# Side-chain edits in a minibinder against a DUF4649 protein

The target was a DUF4649 domain-containing protein from Lactobacillaceae.

Target sequence: MMKIYYKADYDKKEVEFEKPSDFVGSLLVDDPELQDGYEVYKVTVAGQEVTEFTGKTMLDLFNYYWKRV

Starting binder sequence: SERLERIEEAGAHLLIQLFDQLAATFPRFADPDLDYDQALAIAAIFADYLRRGYTAEEIERPLRRLFRRVKGDDPEADAFFDERAEDIRAVFQ

All structures and outcomes came from computational prediction, and none was measured in a laboratory.

## R69V+V70W

Editing binder helix 3 with R69V+V70W gave a large predicted loss against the starting design, the first parent. R69 had hydrogen-bonded to the backbone of target L27, formed a salt bridge with target D36 and lain against target L59 and F62, while V70 touched target W66. The edited binder could not be placed reliably, and neither edit could be blamed alone.

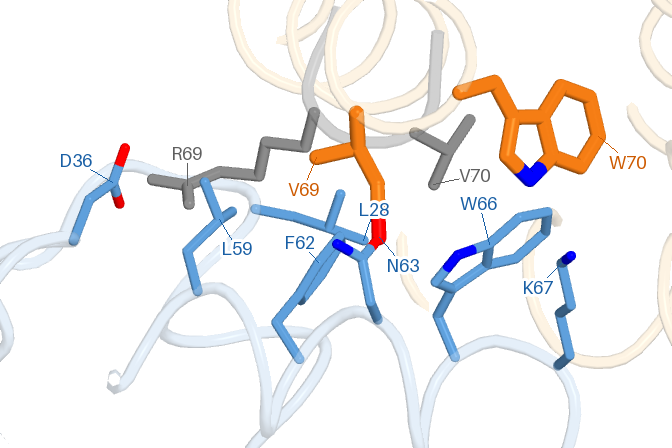
R69V+V70W near target D36, F62 and W66, with old side chains gray, new ones orange and target residues blue. Each close-up shows one of several predicted models, with close polar atoms joined by dashes; the text follows the consensus of the predictions, so the two can differ.

## R69E

R69E scored far below the parent. No dependable binding arrangement emerged, plausibly because glutamate cannot donate arginine's hydrogen bond to target L27 and would bring negative charge toward target D36.

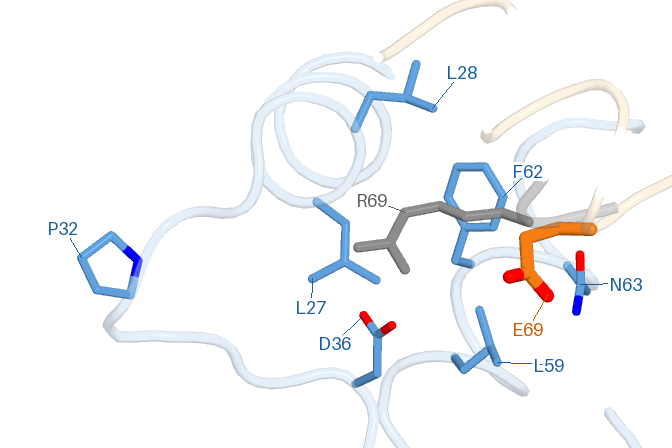
R69E with target L27, D36, L59 and F62.

## R65I

R65I, in helix 3, was predicted to be tolerated, though it was not adopted. Arginine had paired with target D30 and hydrogen-bonded to the backbone of target L28 and V29. Isoleucine instead rested against all three, and this packing may have offset the lost polar bonds.

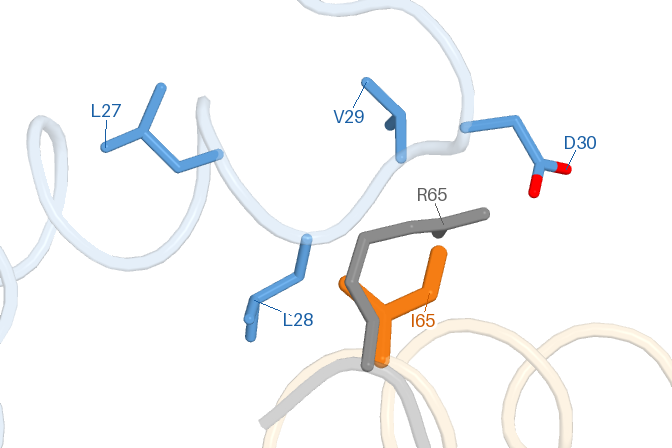
R65I beside target L28, V29 and D30.

## R65M

With R65M, predicted binding was sharply reduced. Methionine gave up the same polar bonds as isoleucine but touched only target L28, suggesting that it covered too little of the target loop to compensate.

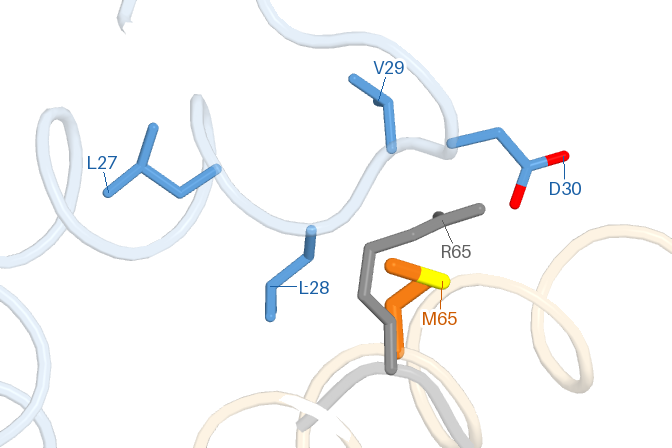
R65M beside target L28, V29 and D30.

## D33H+F46L

D33H+F46L was expected to reduce affinity. H33, in a binder loop, gained a backbone hydrogen bond to target K67, while L46 in helix 2 lost phenylalanine's contact with target L28. The smaller leucine may have fallen short, although the edits were not tested separately.

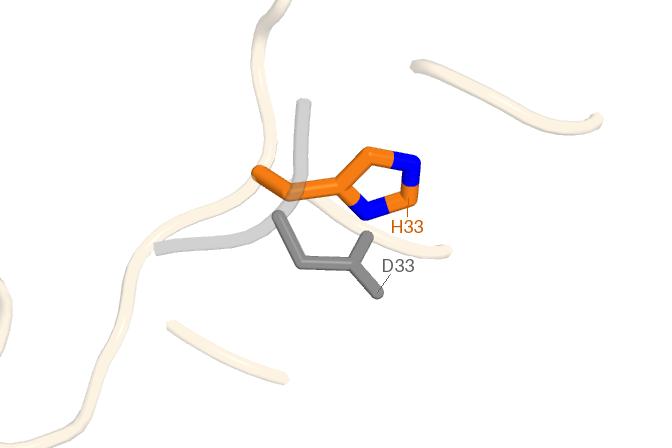
The D33H edit, with no target residue near enough to be drawn.

## P62G

P62G brought a large predicted gain and became the parent. Proline had rested on target L28, which glycine only grazed. Elsewhere, binder Y49 gained packing against target G25 and V29, and binder Y54 reached target V29, although binder R65 lost its bond to that residue and binder L66 left target L28. Proline constrains a helical backbone, so removing it from helix 3 may have let the binder settle better around the target loop.

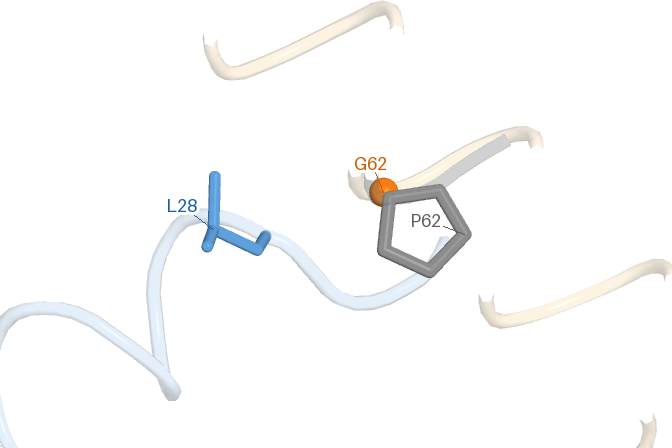
P62G next to target L28.

## R69Y

R69Y left predicted binding unchanged, and the parent kept arginine. Tyrosine lost the salt bridge to target D36 but preserved the hydrogen bond to the target L27 backbone and the packing on target L59 and F62, adding target L28. Positive charge therefore seemed dispensable when the other interactions survived.

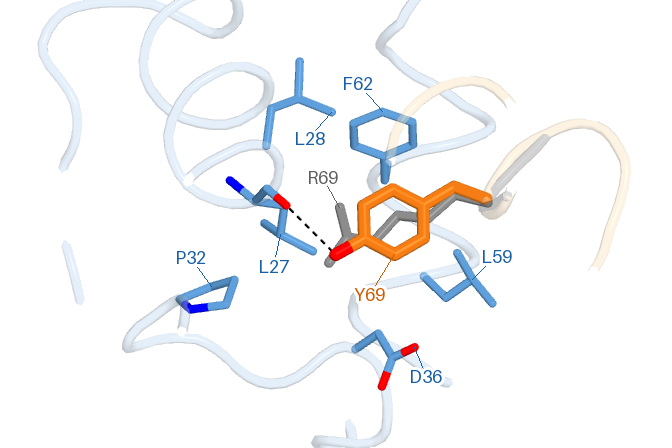
R69Y among target L27, L28, D36, L59 and F62.

## P32V+R65H

P32V+R65H was predicted to be advantageous, and both edits joined P62G in the parent. Histidine replaced the salt bridge to target D30 with a hydrogen bond and lay along target L28, V29 and D30. In the binder loop, V32 brushed target W66 and K67, where proline had made no lasting contact. Binder D31 also gained a backbone hydrogen bond to target K67, and binder L66 returned to target L28. Either edit, or both, could have supplied the gain.

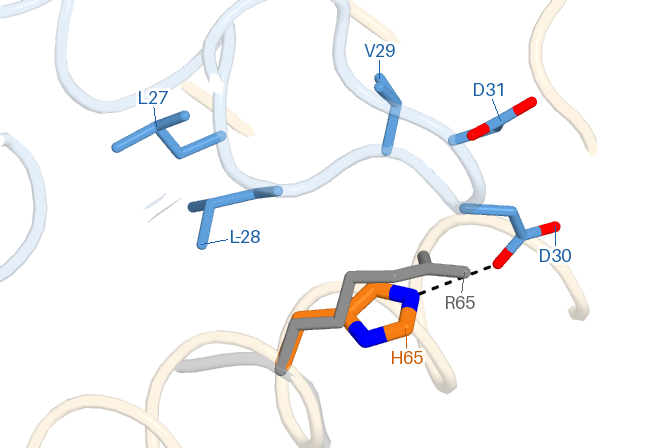
R65H alongside target L28, V29 and D30.

## R61E

R61E, in helix 3, was predicted to be severely damaging. Arginine's salt bridge with target D30 vanished, and glutamate found no stable partner, consistent with repulsion between carboxylates. Hydrogen bonds from binder D31 to target K67 and from binder Y49 to target G25 also disappeared.

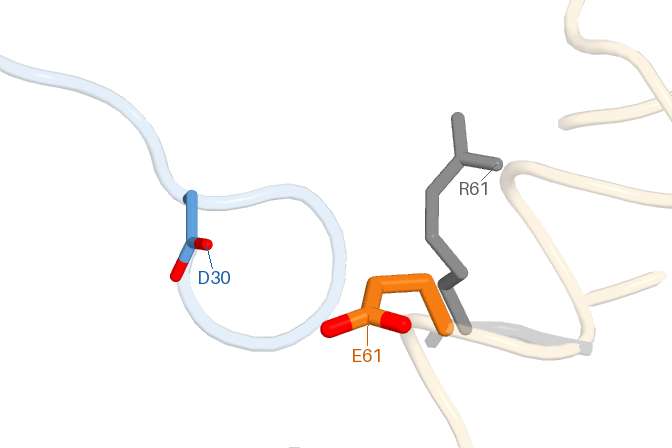
R61E near target D30.

## H65A+R69E

The H65A+R69E design scored far below the parent. Its position on the target was uncertain. Alanine removed the ring that had bonded to target D30, but R69E had already caused a large predicted loss alone, so the cost of H65A remained unknown.

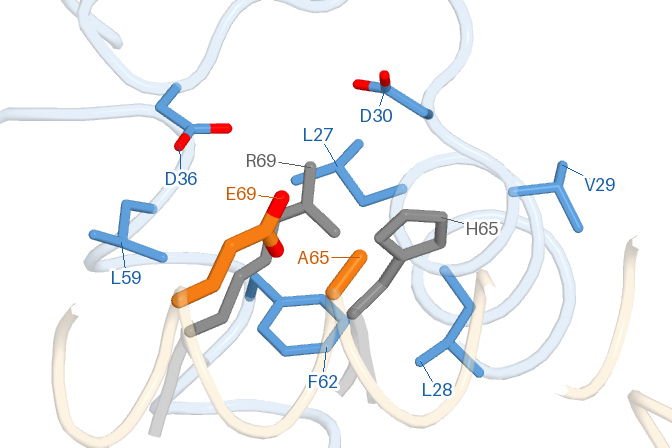
H65A+R69E with target L27, L28, D30 and D36.

## I42L

Predicted binding was essentially unchanged by I42L, which was not carried forward. Isoleucine in helix 2 had leaned on target W66, whereas leucine only skimmed target W66 and L28. Close packing here appeared to matter little.

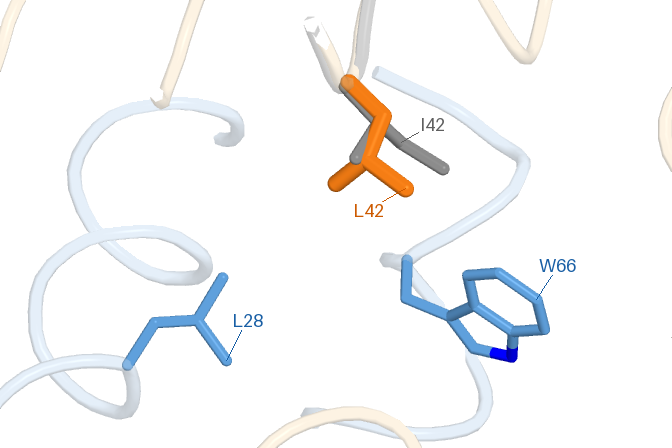
I42L near target L28 and W66.

## R61H+H65W

A large predicted loss followed R61H+H65W. Both parent residues had gripped target D30, but H61 scarcely reached it and W65 made no persistent target contact. A new salt bridge between binder R52 and target D22 apparently could not replace that hold on the loop.

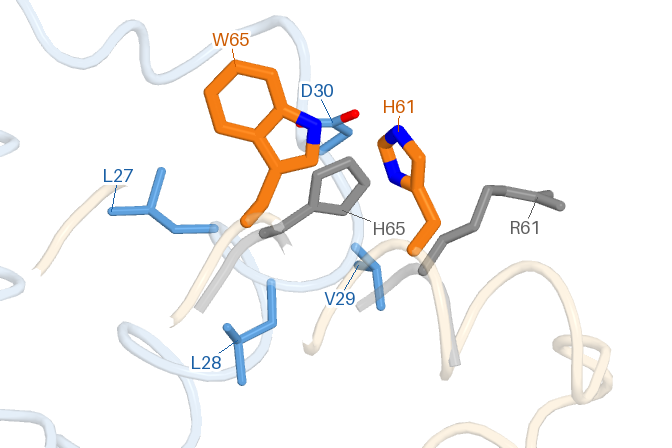
R61H+H65W beside target L28, V29 and D30.

## L34K+R69Q

L34K+R69Q was expected to reduce affinity greatly. The edits put a charge where leucine had covered target W66 and K67, and shortened the side chain that had reached target L27 and D36. With no trustworthy model of the complex, the new contacts could not be described or the blame divided.

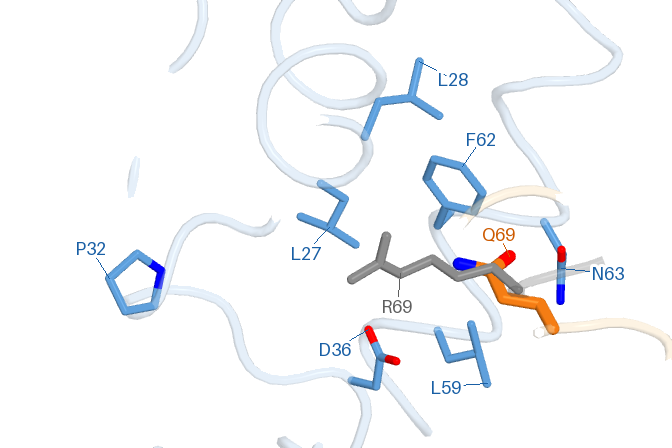
R69Q with target L27, D36, L59 and F62.

## R69W

R69W strongly reduced predicted binding. Tryptophan touched the same target residues as arginine but lacked both the salt bridge to target D36 and the hydrogen bond to target L27. Binder R61 also lost its salt bridge to target D30. Since tyrosine had been tolerated, the missing hydrogen bond or the greater bulk was a likelier cause than lost charge.

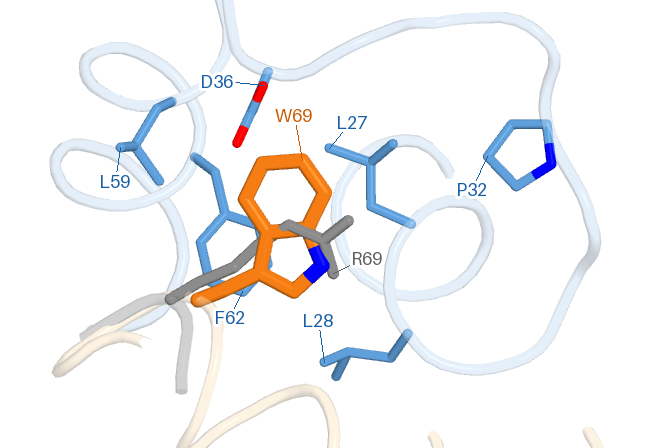
R69W among target L27, D36, L59 and F62.

## V70Y

V70Y scored below the parent. Tyrosine kept valine's contact with target W66 and added a hydrogen bond to target K67, but binder D31 and L34 both lost their contacts with that lysine. The larger side chain may have displaced the binder loop.

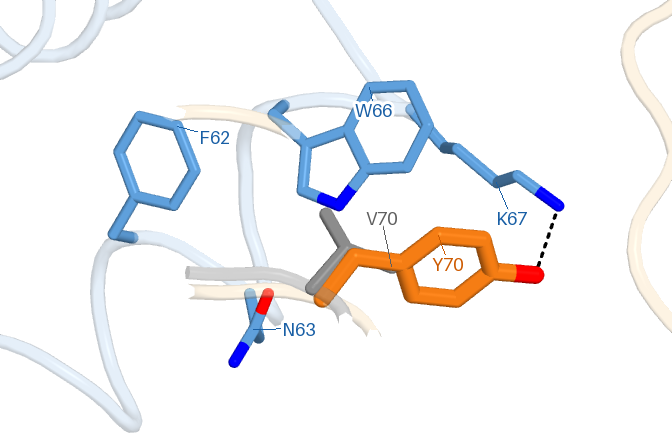
V70Y next to target W66 and K67.

## R69I

R69I produced a large predicted loss. Isoleucine still met target L59 and F62 but lost arginine's bonds to target L27, D36 and N63. Binder H65 switched its hydrogen bond from target D30 to the target L27 backbone. Hydrophobic contact alone seemed insufficient at position 69.

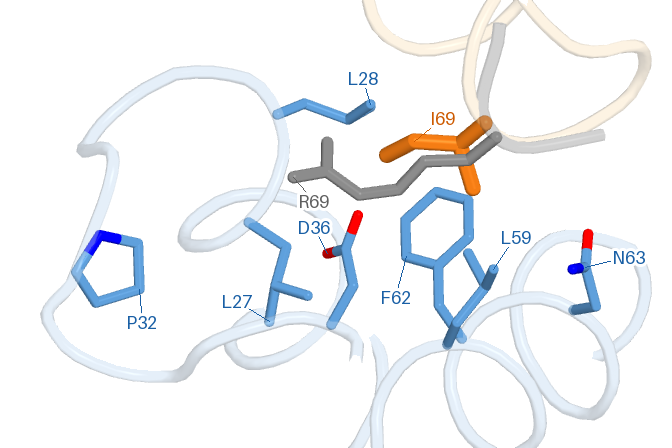
R69I with target L27, D36, L59, F62 and N63.

## D33Q+L34Q

The loop edits D33Q+L34Q were predicted to be tolerated, and the parent stayed in place. Q33 retained the backbone hydrogen bond to target K67 that D33 made in this parent. Q34 stayed on target W66 while releasing target K67. Binder F19 and I42 also lost contact with target W66, at no evident net cost.

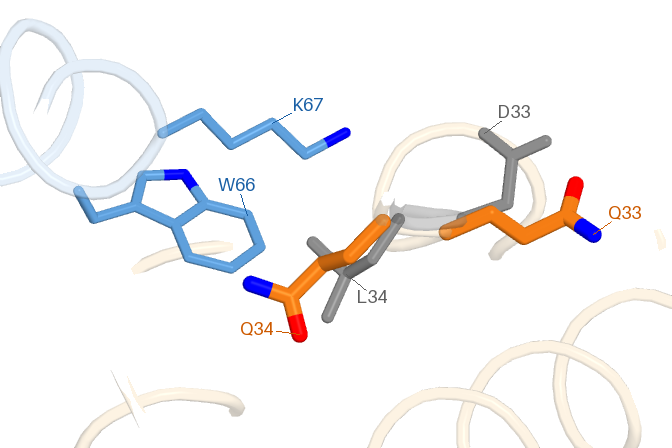
D33Q+L34Q beside target W66 and K67.

## L34H

Predicted binding was reduced by L34H. Unlike leucine or glutamine, histidine failed to stay on target W66, and the bond from binder D31 to target K67 was lost. New contacts from binder V32 to target W66 and from binder R68 to target D36 seemingly did not compensate.

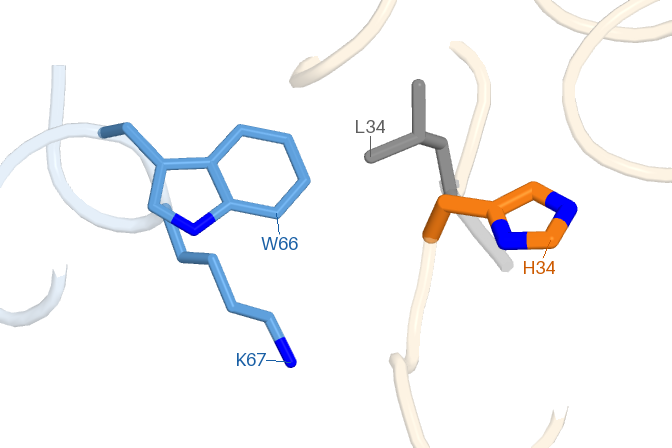
L34H beside target W66 and K67.

## I42F

I42F scored about level with the parent and was not kept. Phenylalanine extended isoleucine's contact with target W66 to target V24, L28 and V69. Meanwhile binder I45 shifted from target V24 to G25, and binder Y49 lost its hydrogen bond to target S26, so gains and losses may have cancelled.

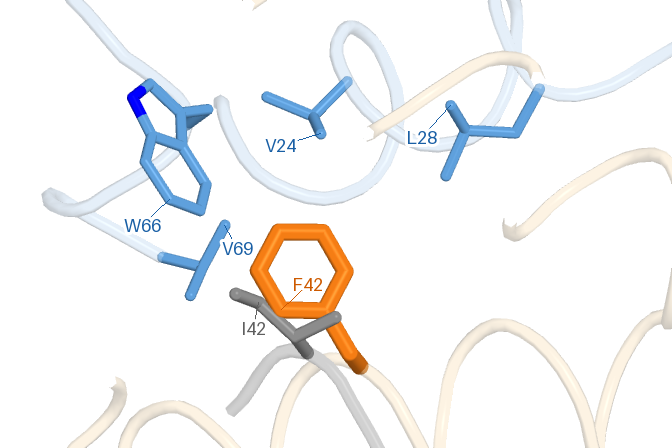
I42F among target V24, L28, W66 and V69.

## P32V+P62G+R65H

The best design of the series carried P32V+P62G+R65H. It scored far above the start, and its interface was modelled with confidence.

Final binder sequence: SERLERIEEAGAHLLIQLFDQLAATFPRFADVDLDYDQALAIAAIFADYLRRGYTAEEIERGLRHLFRRVKGDDPEADAFFDERAEDIRAVFQ

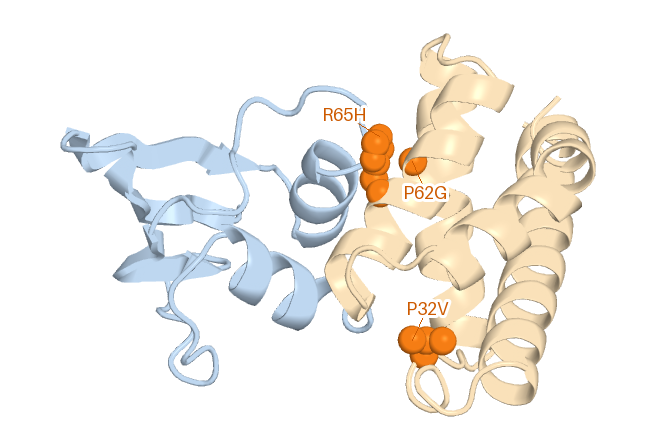
The whole complex, with the target pale blue, the binder pale orange and the side chains changed by P32V+P62G+R65H as orange spheres.

## What the predictions favored

The predictions favored a binder whose helix 3 engaged the target from L27 to D30. Binder position 69 needed a side chain able to pack against target L59 and F62 while hydrogen-bonding to the target L27 backbone. Arginine and tyrosine did so, whereas glutamate, isoleucine and tryptophan brought large predicted losses.

Target D30 was best met by arginine at binder position 61, where an acid fared badly. Binder position 65 suited histidine, arginine or isoleucine, each able to span target L28 to D30. Methionine was disfavored there, as was tryptophan together with R61H. At binder position 62, glycine was strongly preferred to proline.

Around target W66 and K67, the predictions favored leucine at binder position 34, or glutamine alongside D33Q, over histidine, and compact valine over tyrosine at position 70. Binder position 42 accepted isoleucine, leucine or phenylalanine. The edits to avoid were chiefly those that loosened the hold on the target's L27 backbone or its loop from L28 to D30, even when they added contacts elsewhere.